# Nanobody substitutions against an Archaeoglobi MazG-like protein

The target is an NTP pyrophosphohydrolase MazG-like domain-containing protein from Archaeoglobi.

Target sequence: MELKDFQKIFREKYYETDSRSGPLFLLAVLFEEVGELAEAVRKNQNVEEELADVLFMVISIANLYDVDLERKLIEKYVRGDPSPRWDLPDL

Starting nanobody, the binder (numbered sequentially along the chain): DVQLQESGGGLVQAGGSLRLSCAASGSLSDFVQVGWWRQAPGKEREFVARISNNGNILLADSVKGRFTISIDSAENTLALQMNRLKPEDTAVYYCFAMGAINYWGQGTQVTVSS

Modelled complex:
Amino acid sequence: MELKDFQKIFREKYYETDSRSGPLFLLAVLFEEVGELAEAVRKNQNVEEELADVLFMVISIANLYDVDLERKLIEKYVRGDPSPRWDLPDL
Amino acid sequence: DVQLQESGGGLVQAGGSLRLSCAASGSLSDFVQVGWWRQAPGKEREFVARISNNGNILLADSVKGRFTISIDSAENTLALQMNRLKPEDTAVYYCFAMGAINYWGQGTQVTVSS
């Protein structure tokens, strides 16, 4: 099952509800899931569950914006390399 | 502030056609998506169709093959062509625009008599 297939399935199941809620609401839910992931990492518990929830929210937001995530990832990180442009903190 | 105004609703016999139009106070191309939702009496508002700013169209299963959504860029209007109308299509139809927040029109009544 490819990333495109997950986008299609989640669009079929959730697009109407997510559209009604809107992008700012979904972004707030994503922030909550990232917080739960941070707790999961700290406790070394439930990391699989929280990673899946974070990815699910990213995919849901991508569906509202009609973004082809797989194509964008290929363009940016497979065919391109943004790491020389990252502003990394000094240690 | 974005204002959306629907027109084209009315009474039509089953099997007939109607064309809804929505005029926007801002450019329709500035939105993430523009589309149509509907609300039948006693029901929640439900998705009908949308066009993303990429030009991709999504239709609800219940209207596929019968409804066509389009944008007239010159007139800055969103249209919904509704063919082979059924009594189940009776609802208030709302123009919808998604930006960071959602915008709704006031709605136009469509009534399909059997």

Nothing here is measured: all structures and effects on binding are computed predictions.

## Design 1

Q: The binder's L58, in CDR2, rests against the target's R11 and Y15. Does L58->F strengthen or weaken the complex?

A: The model says it weakens it. F58 lies against the target's D66 instead, and the binder's R50 loses its salt bridge to D66 while N56 loses its packing there. The larger ring probably crowds these polar partners.

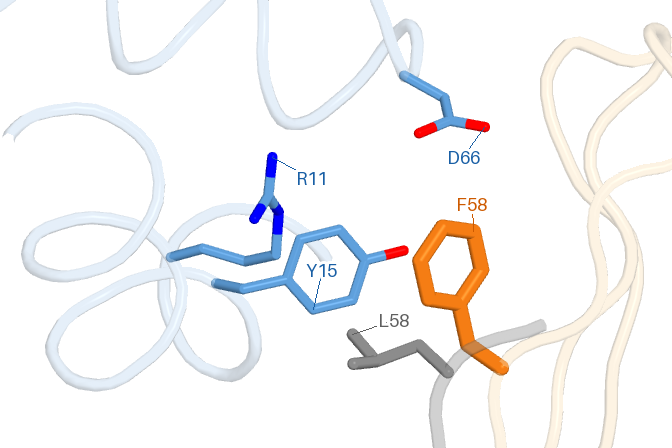
L58->F near R11, Y15 and D66, with the old side chain gray, the new one orange and target residues blue. These views use one predicted model apiece and draw its polar contacts as dashes; the text counts only contacts that most of the models share.

## Design 2

Q: N54 in CDR2 hydrogen-bonds to the backbone of the target's D66. How would you describe the impact of N54->D on binding?

A: Negative, the prediction suggests. D54 only grazes D66. Aspartate lacks the amide's hydrogen-bond donor and is probably repelled by D66's matching charge.

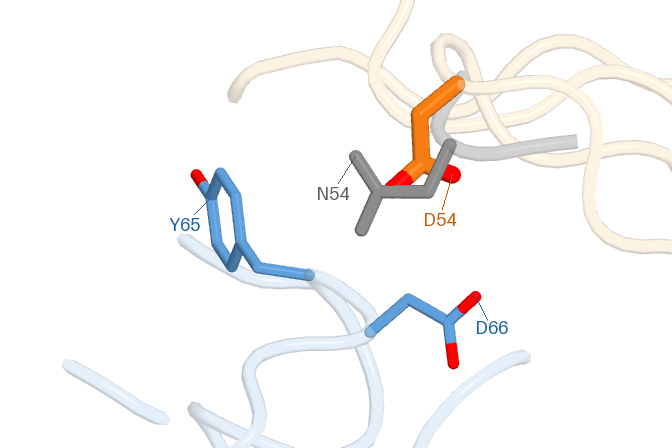
N54->D beside the target's Y65 and D66.

## Design 3

Q: Q33 in CDR1 hydrogen-bonds to the target's Y15 and L64 backbone. In CDR3, G99 and I101 just brush the target's P23 and L24, respectively. Before I order Q33->N, G99->K and I101->F together, do they hurt binding?

A: No, they are predicted to help, making this the best design so far. N33 keeps both bonds, K99 stays marginal, and F101 settles against L24. Added hydrophobic contact may contribute, but this design cannot separate the three substitutions.

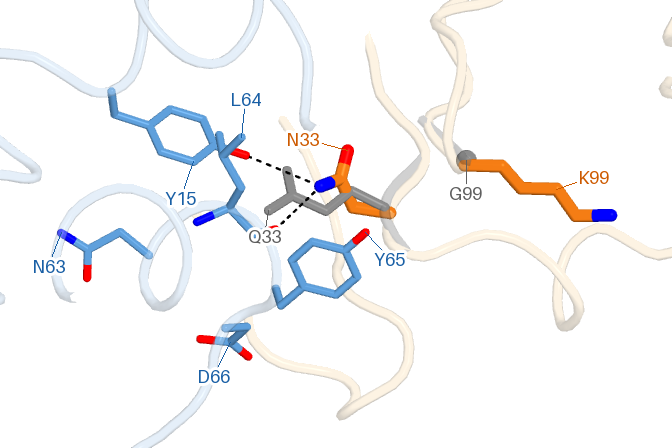
Q33->N and G99->K, with the target's Y15 and N63 through D66.

## Design 4

Q: N56 in CDR2 lies against the target's D66 and hydrogen-bonds to it. Does N56->S strengthen or weaken the complex?

A: It is expected to weaken it. Serine keeps the bond but not the packing. The binder also loses N54's bond to the D66 backbone, R50's packing with the target's Y15 and L58's with R11. Asparagine's extra bulk may brace the whole loop.

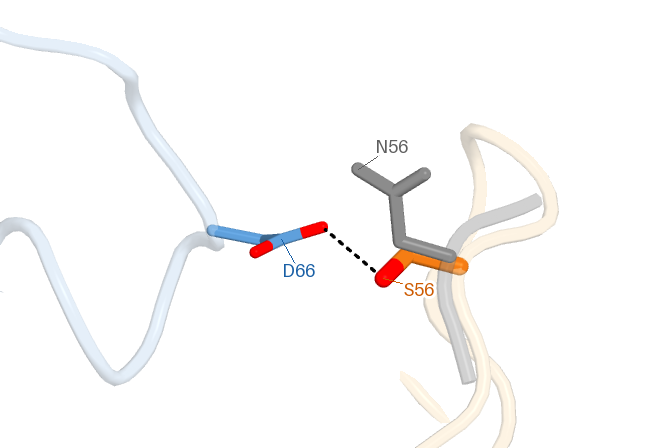
N56->S beside the target's D66.

## Design 5

Q: In CDR2, S52 contacts and hydrogen-bonds to the target's D66, while L58 meets R11 and Y15. N102 in CDR3 bonds to the target backbone at S19 and R20. What is the impact of S52->K, L58->Q and N102->Y together?

A: Strongly negative, by prediction. The model cannot place the binder reliably. Larger side chains at 52 and 102 may not fit these polar sites, but no one substitution can be blamed.

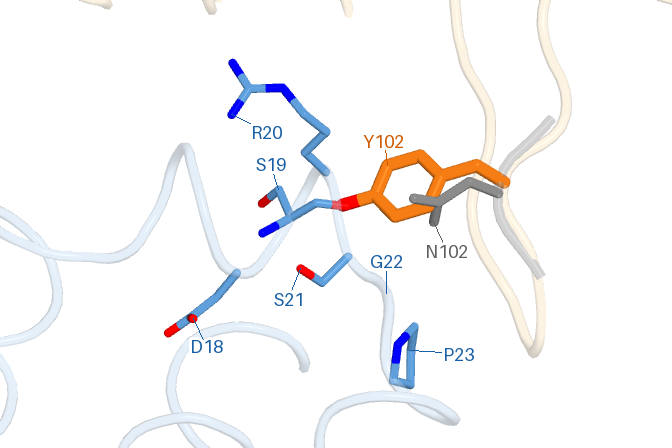
N102->Y laid onto the earlier design's pose, with the target's D18 through P23.

## Design 6

Q: N33 hydrogen-bonds to the target's Y15 and L64 backbone. Before I order N33->K, does it hurt binding?

A: Yes, predicted binding suffers badly, and no dependable binding arrangement emerges. A long, charged lysine probably cannot reproduce the short amide's bonding geometry.

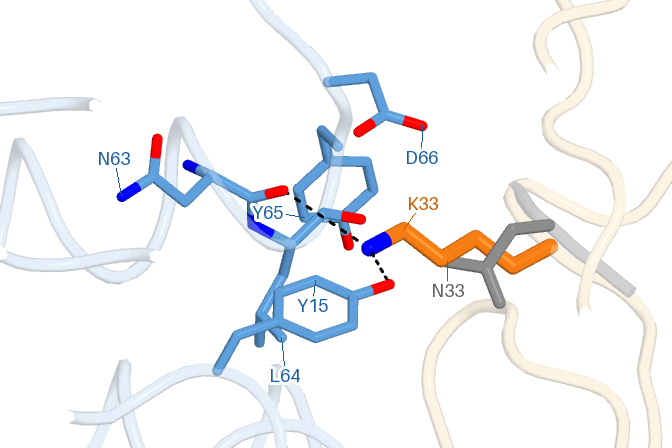
N33->K with the target's Y15 and N63 through D66.

## Design 7

Q: A100 in CDR3 sits against the target's L24. Does A100->I strengthen or weaken the complex?

A: Neither, in the model, so alanine stays. I100 also meets L24, while the backbone of the binder's F47 loses its bond to the target's E16. Extra hydrophobic bulk seems tolerated here without bringing a net gain.

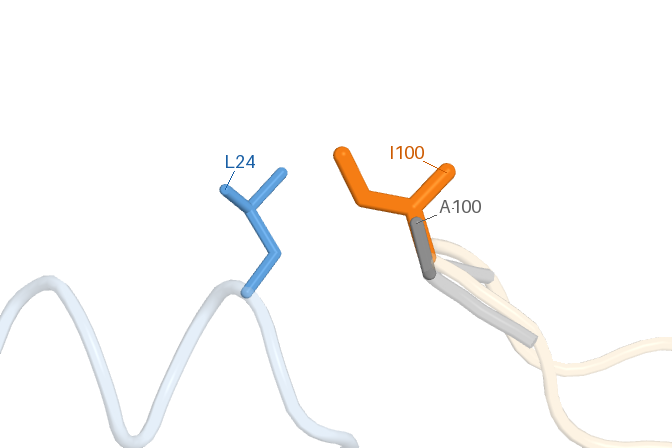
A100->I beside the target's L24.

## Design 8

Q: F96, at the base of CDR3, only skims the target's S19. How would you describe the impact of F96->T?

A: Very negative, according to the model. T96 makes no lasting contact with the target. Losing so faint a contact hardly explains this; the ring may instead support the shape of CDR3.

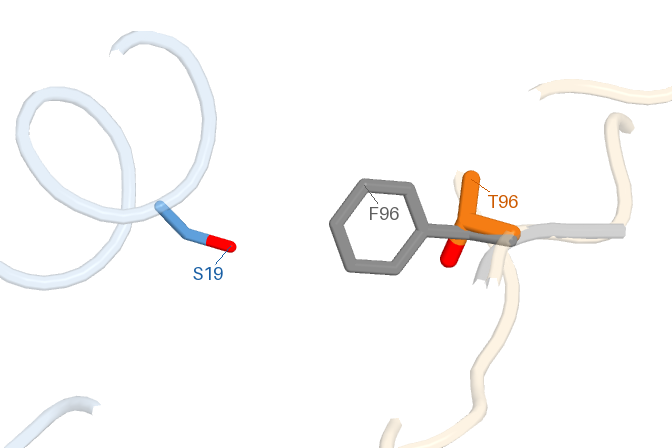
F96->T near the target's S19.

## Design 9

Q: V32 in CDR1 leans on the target's Y65. Before I order V32->P, does it hurt binding?

A: No, it is predicted to be essentially neutral, and valine stays. P32 still meets Y65. The binder's R50 gains packing with the target's D66, and M98 trades S19 for Y65. Either compact, nonpolar side chain seems to suit the tyrosine ring.

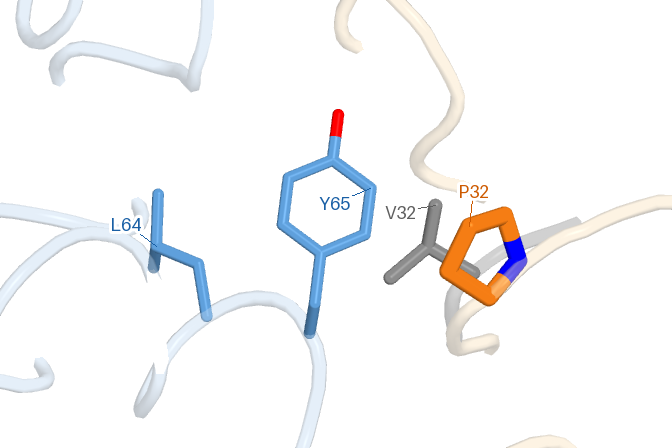
V32->P with the target's L64 and Y65.

## Design 10

Q: L58 touches the target's R11 and Y15. In CDR3, M98 nestles among the target's S19, P23 and L64, and K99 brushes P23. Do L58->V, M98->Q and K99->M together strengthen or weaken the complex?

A: They weaken the modelled complex greatly, leaving its arrangement uncertain. A shorter side chain at 58 and a polar one at 98 could both cost packing, though their effects are not separable here.

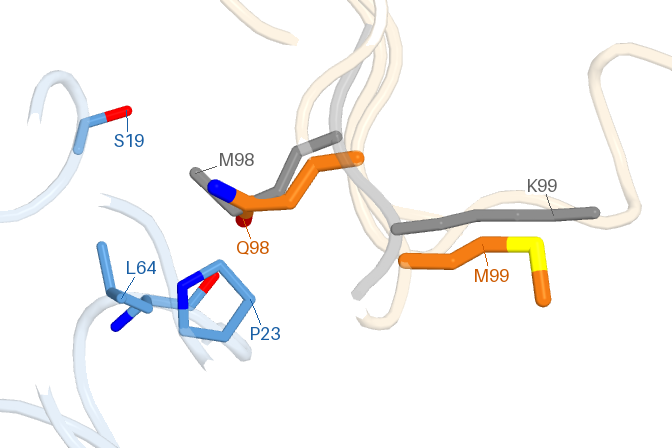
M98->Q and K99->M with the target's S19, P23 and L64.

## Design 11

Q: N33 bonds to the target's Y15 and L64 backbone. What is the impact of N33->Q, which restores the starting residue?

A: Negative, as computed. Q33 makes both bonds and even adds packing against Y15, so the contacts do not explain the drop. The shorter amide may fit with less strain, and Q33->N probably contributed to the gain in design 3.

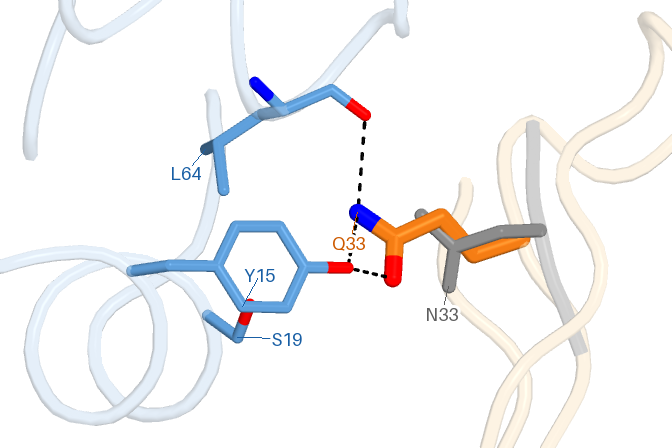
N33->Q with the target's Y15, S19 and L64.

## Design 12

Q: M98 lies among the target's S19, P23 and L64. Before I order M98->D, does it hurt binding?

A: Yes, the predicted loss is large. D98 retains only a glancing contact with S19. A short, charged side chain probably cannot cover this largely nonpolar patch, and it is costly to pull away from water.

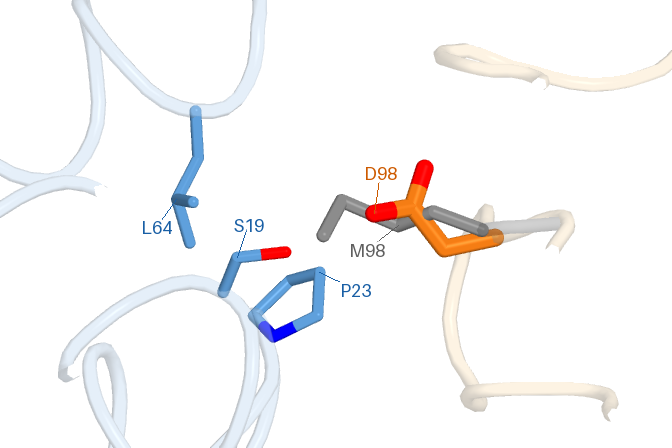
M98->D with the target's S19, P23 and L64.

## Design 13

Q: N33 bonds to the target's Y15 and L64 backbone, and N54 to its D66. R50 in CDR2 lies against Y15, hydrogen-bonds to it and forms a salt bridge with D66, though near the target's like-charged R11. Do N33->G, R50->F and N54->R together strengthen or weaken the complex?

A: They are predicted to weaken it sharply, and the binder's placement becomes unreliable. Disrupting several polar links at once is a plausible cause, with each substitution's share unknown.

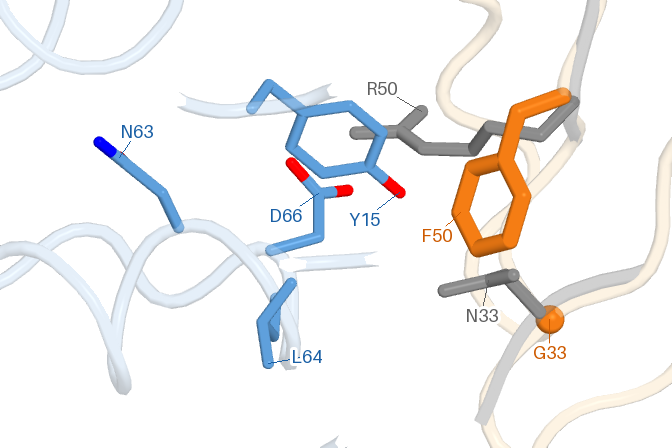
R50->F and N33->G laid onto the earlier design's pose, with the target's Y15, N63, L64 and D66.

## Design 14

Q: K99 has only slight contact with the target's P23. How would you describe the impact of K99->I?

A: Severely negative, the model suggests, with no trustworthy docked structure. The contacts offer no explanation. Isoleucine branches close to the backbone, which might distort CDR3.

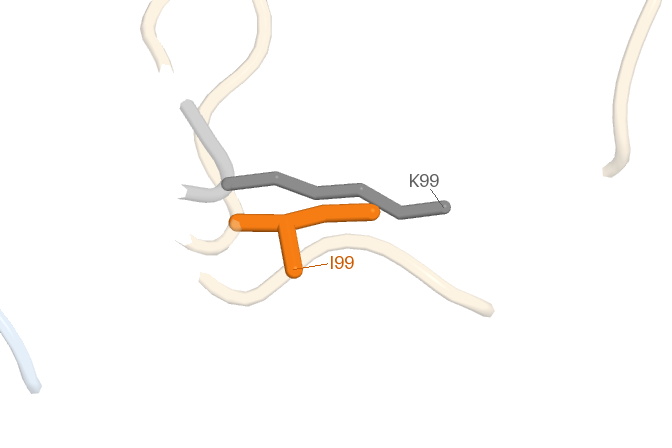
K99->I, with no target residue close enough to be drawn.

## Design 15

Q: N33 bonds to the target's Y15 and L64 backbone, N54 bonds to its D66, and F101 rests on its L24. Before I order N33->H, N54->L and F101->V together, do they hurt binding?

A: Yes, expected binding falls steeply. H33 contacts and bonds to Y15 but loses the L64 bond, L54 touches D66 without bonding, and V101 hardly reaches L24. A new backbone-to-backbone bond between the binder's A100 and L24 apparently cannot offset these combined losses.

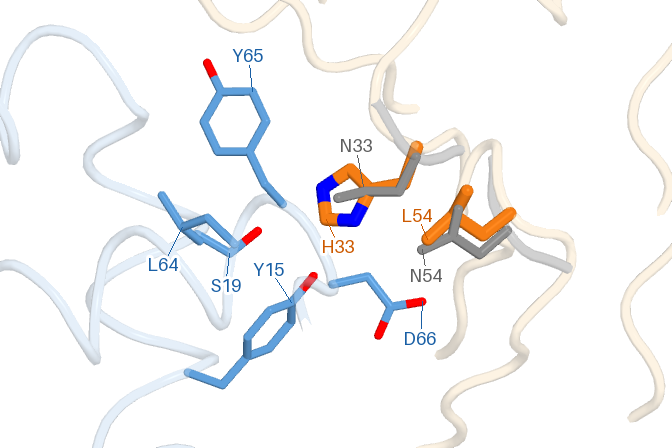
N33->H and N54->L with the target's Y15, S19 and L64 through D66.

## Design 16

Q: K99 sits at the fringe of the target's P23. Does K99->L strengthen or weaken the complex?

A: It strengthens the predicted complex, and this becomes the best design so far. L99 also just grazes P23, so direct contact does not explain the gain. Since isoleucine fares so poorly, hydrophobicity alone cannot either. Leucine, which branches farther from the backbone, may suit the loop's shape.

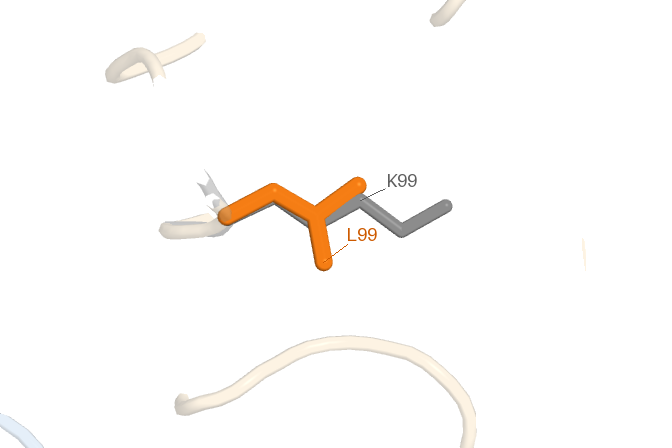
K99->L, with no target residue near enough to be shown.

## Design 17

Q: N102 hydrogen-bonds to the target backbone at S19 and R20. What is the impact of N102->G?

A: Strongly negative, in the model. G102 keeps no consistent contact with the target. Removing the amide probably frees an anchor of CDR3, and glycine may loosen the loop further.

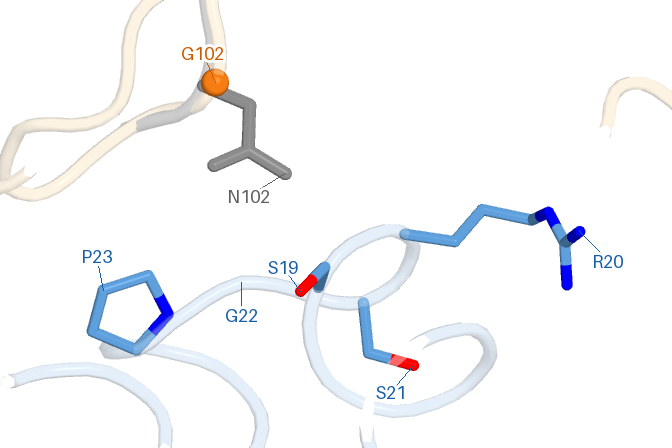
N102->G with the target's S19 through P23.

## Design 18

Q: R50 engages the target's Y15 and D66, S52 contacts and bonds to D66, and F96 skims the target's S19. Before I order R50->K, S52->L and F96->L together, do they hurt binding?

A: Yes, predicted binding suffers heavily, and the model settles on no convincing arrangement. Lysine keeps the charge but lacks arginine's flat bonding group, while the leucines remove a hydroxyl and an aromatic ring. Any of these could contribute.

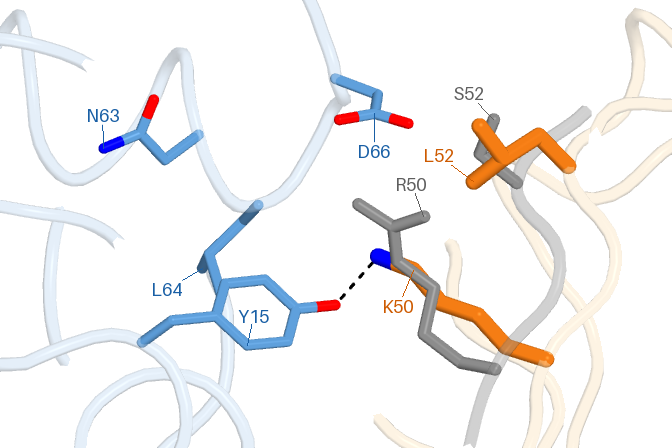
R50->K and S52->L with the target's Y15, N63, L64 and D66.

## The best design and what the target wants

Design 16 is the best overall, carrying Q33->N, G99->L and I101->F. Its predicted binding is far better than the starting design's, with moderate confidence in the interface.

Final sequence: DVQLQESGGGLVQAGGSLRLSCAASGSLSDFVNVGWWRQAPGKEREFVARISNNGNILLADSVKGRFTISIDSAENTLALQMNRLKPEDTAVYYCFAMLAFNYWGQGTQVTVSS

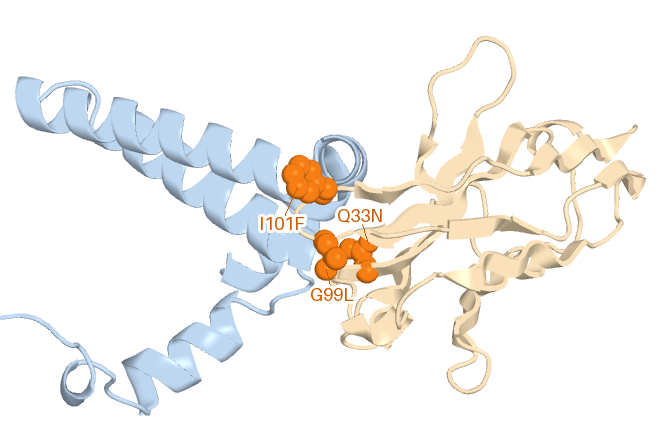
The final complex, with the target pale blue, the binder pale orange and side chains that differ from the start as orange spheres.

The predictions favor a polar network around the target's D66, built from the binder's R50, S52, N54 and N56, with R50 also engaging the target's Y15. They prefer short amides at binder positions 33 and 102, bonding to the target backbone at L64 and at S19 and R20, respectively. N33's bond to Y15 is absent from the final model.

Nonpolar binder residues supply much of the modelled packing: L58 against the target's R11 and Y15, M98 against S19, P23 and L64, A100 and F101 against L24, and V32 against Y65. Positions 32 and 100 tolerate proline and isoleucine, respectively. The framework's W37, R45 and F47 together contact the target's Y15, E16, S19 and R20, but are untested. Phenylalanine at 96 and leucine at 99 are favored despite minimal contact.

The predictions argue against aspartate at 54 or 98, lysine or glutamine at 33, phenylalanine at 58, isoleucine at 99, and smaller side chains at 56, 96 or 102.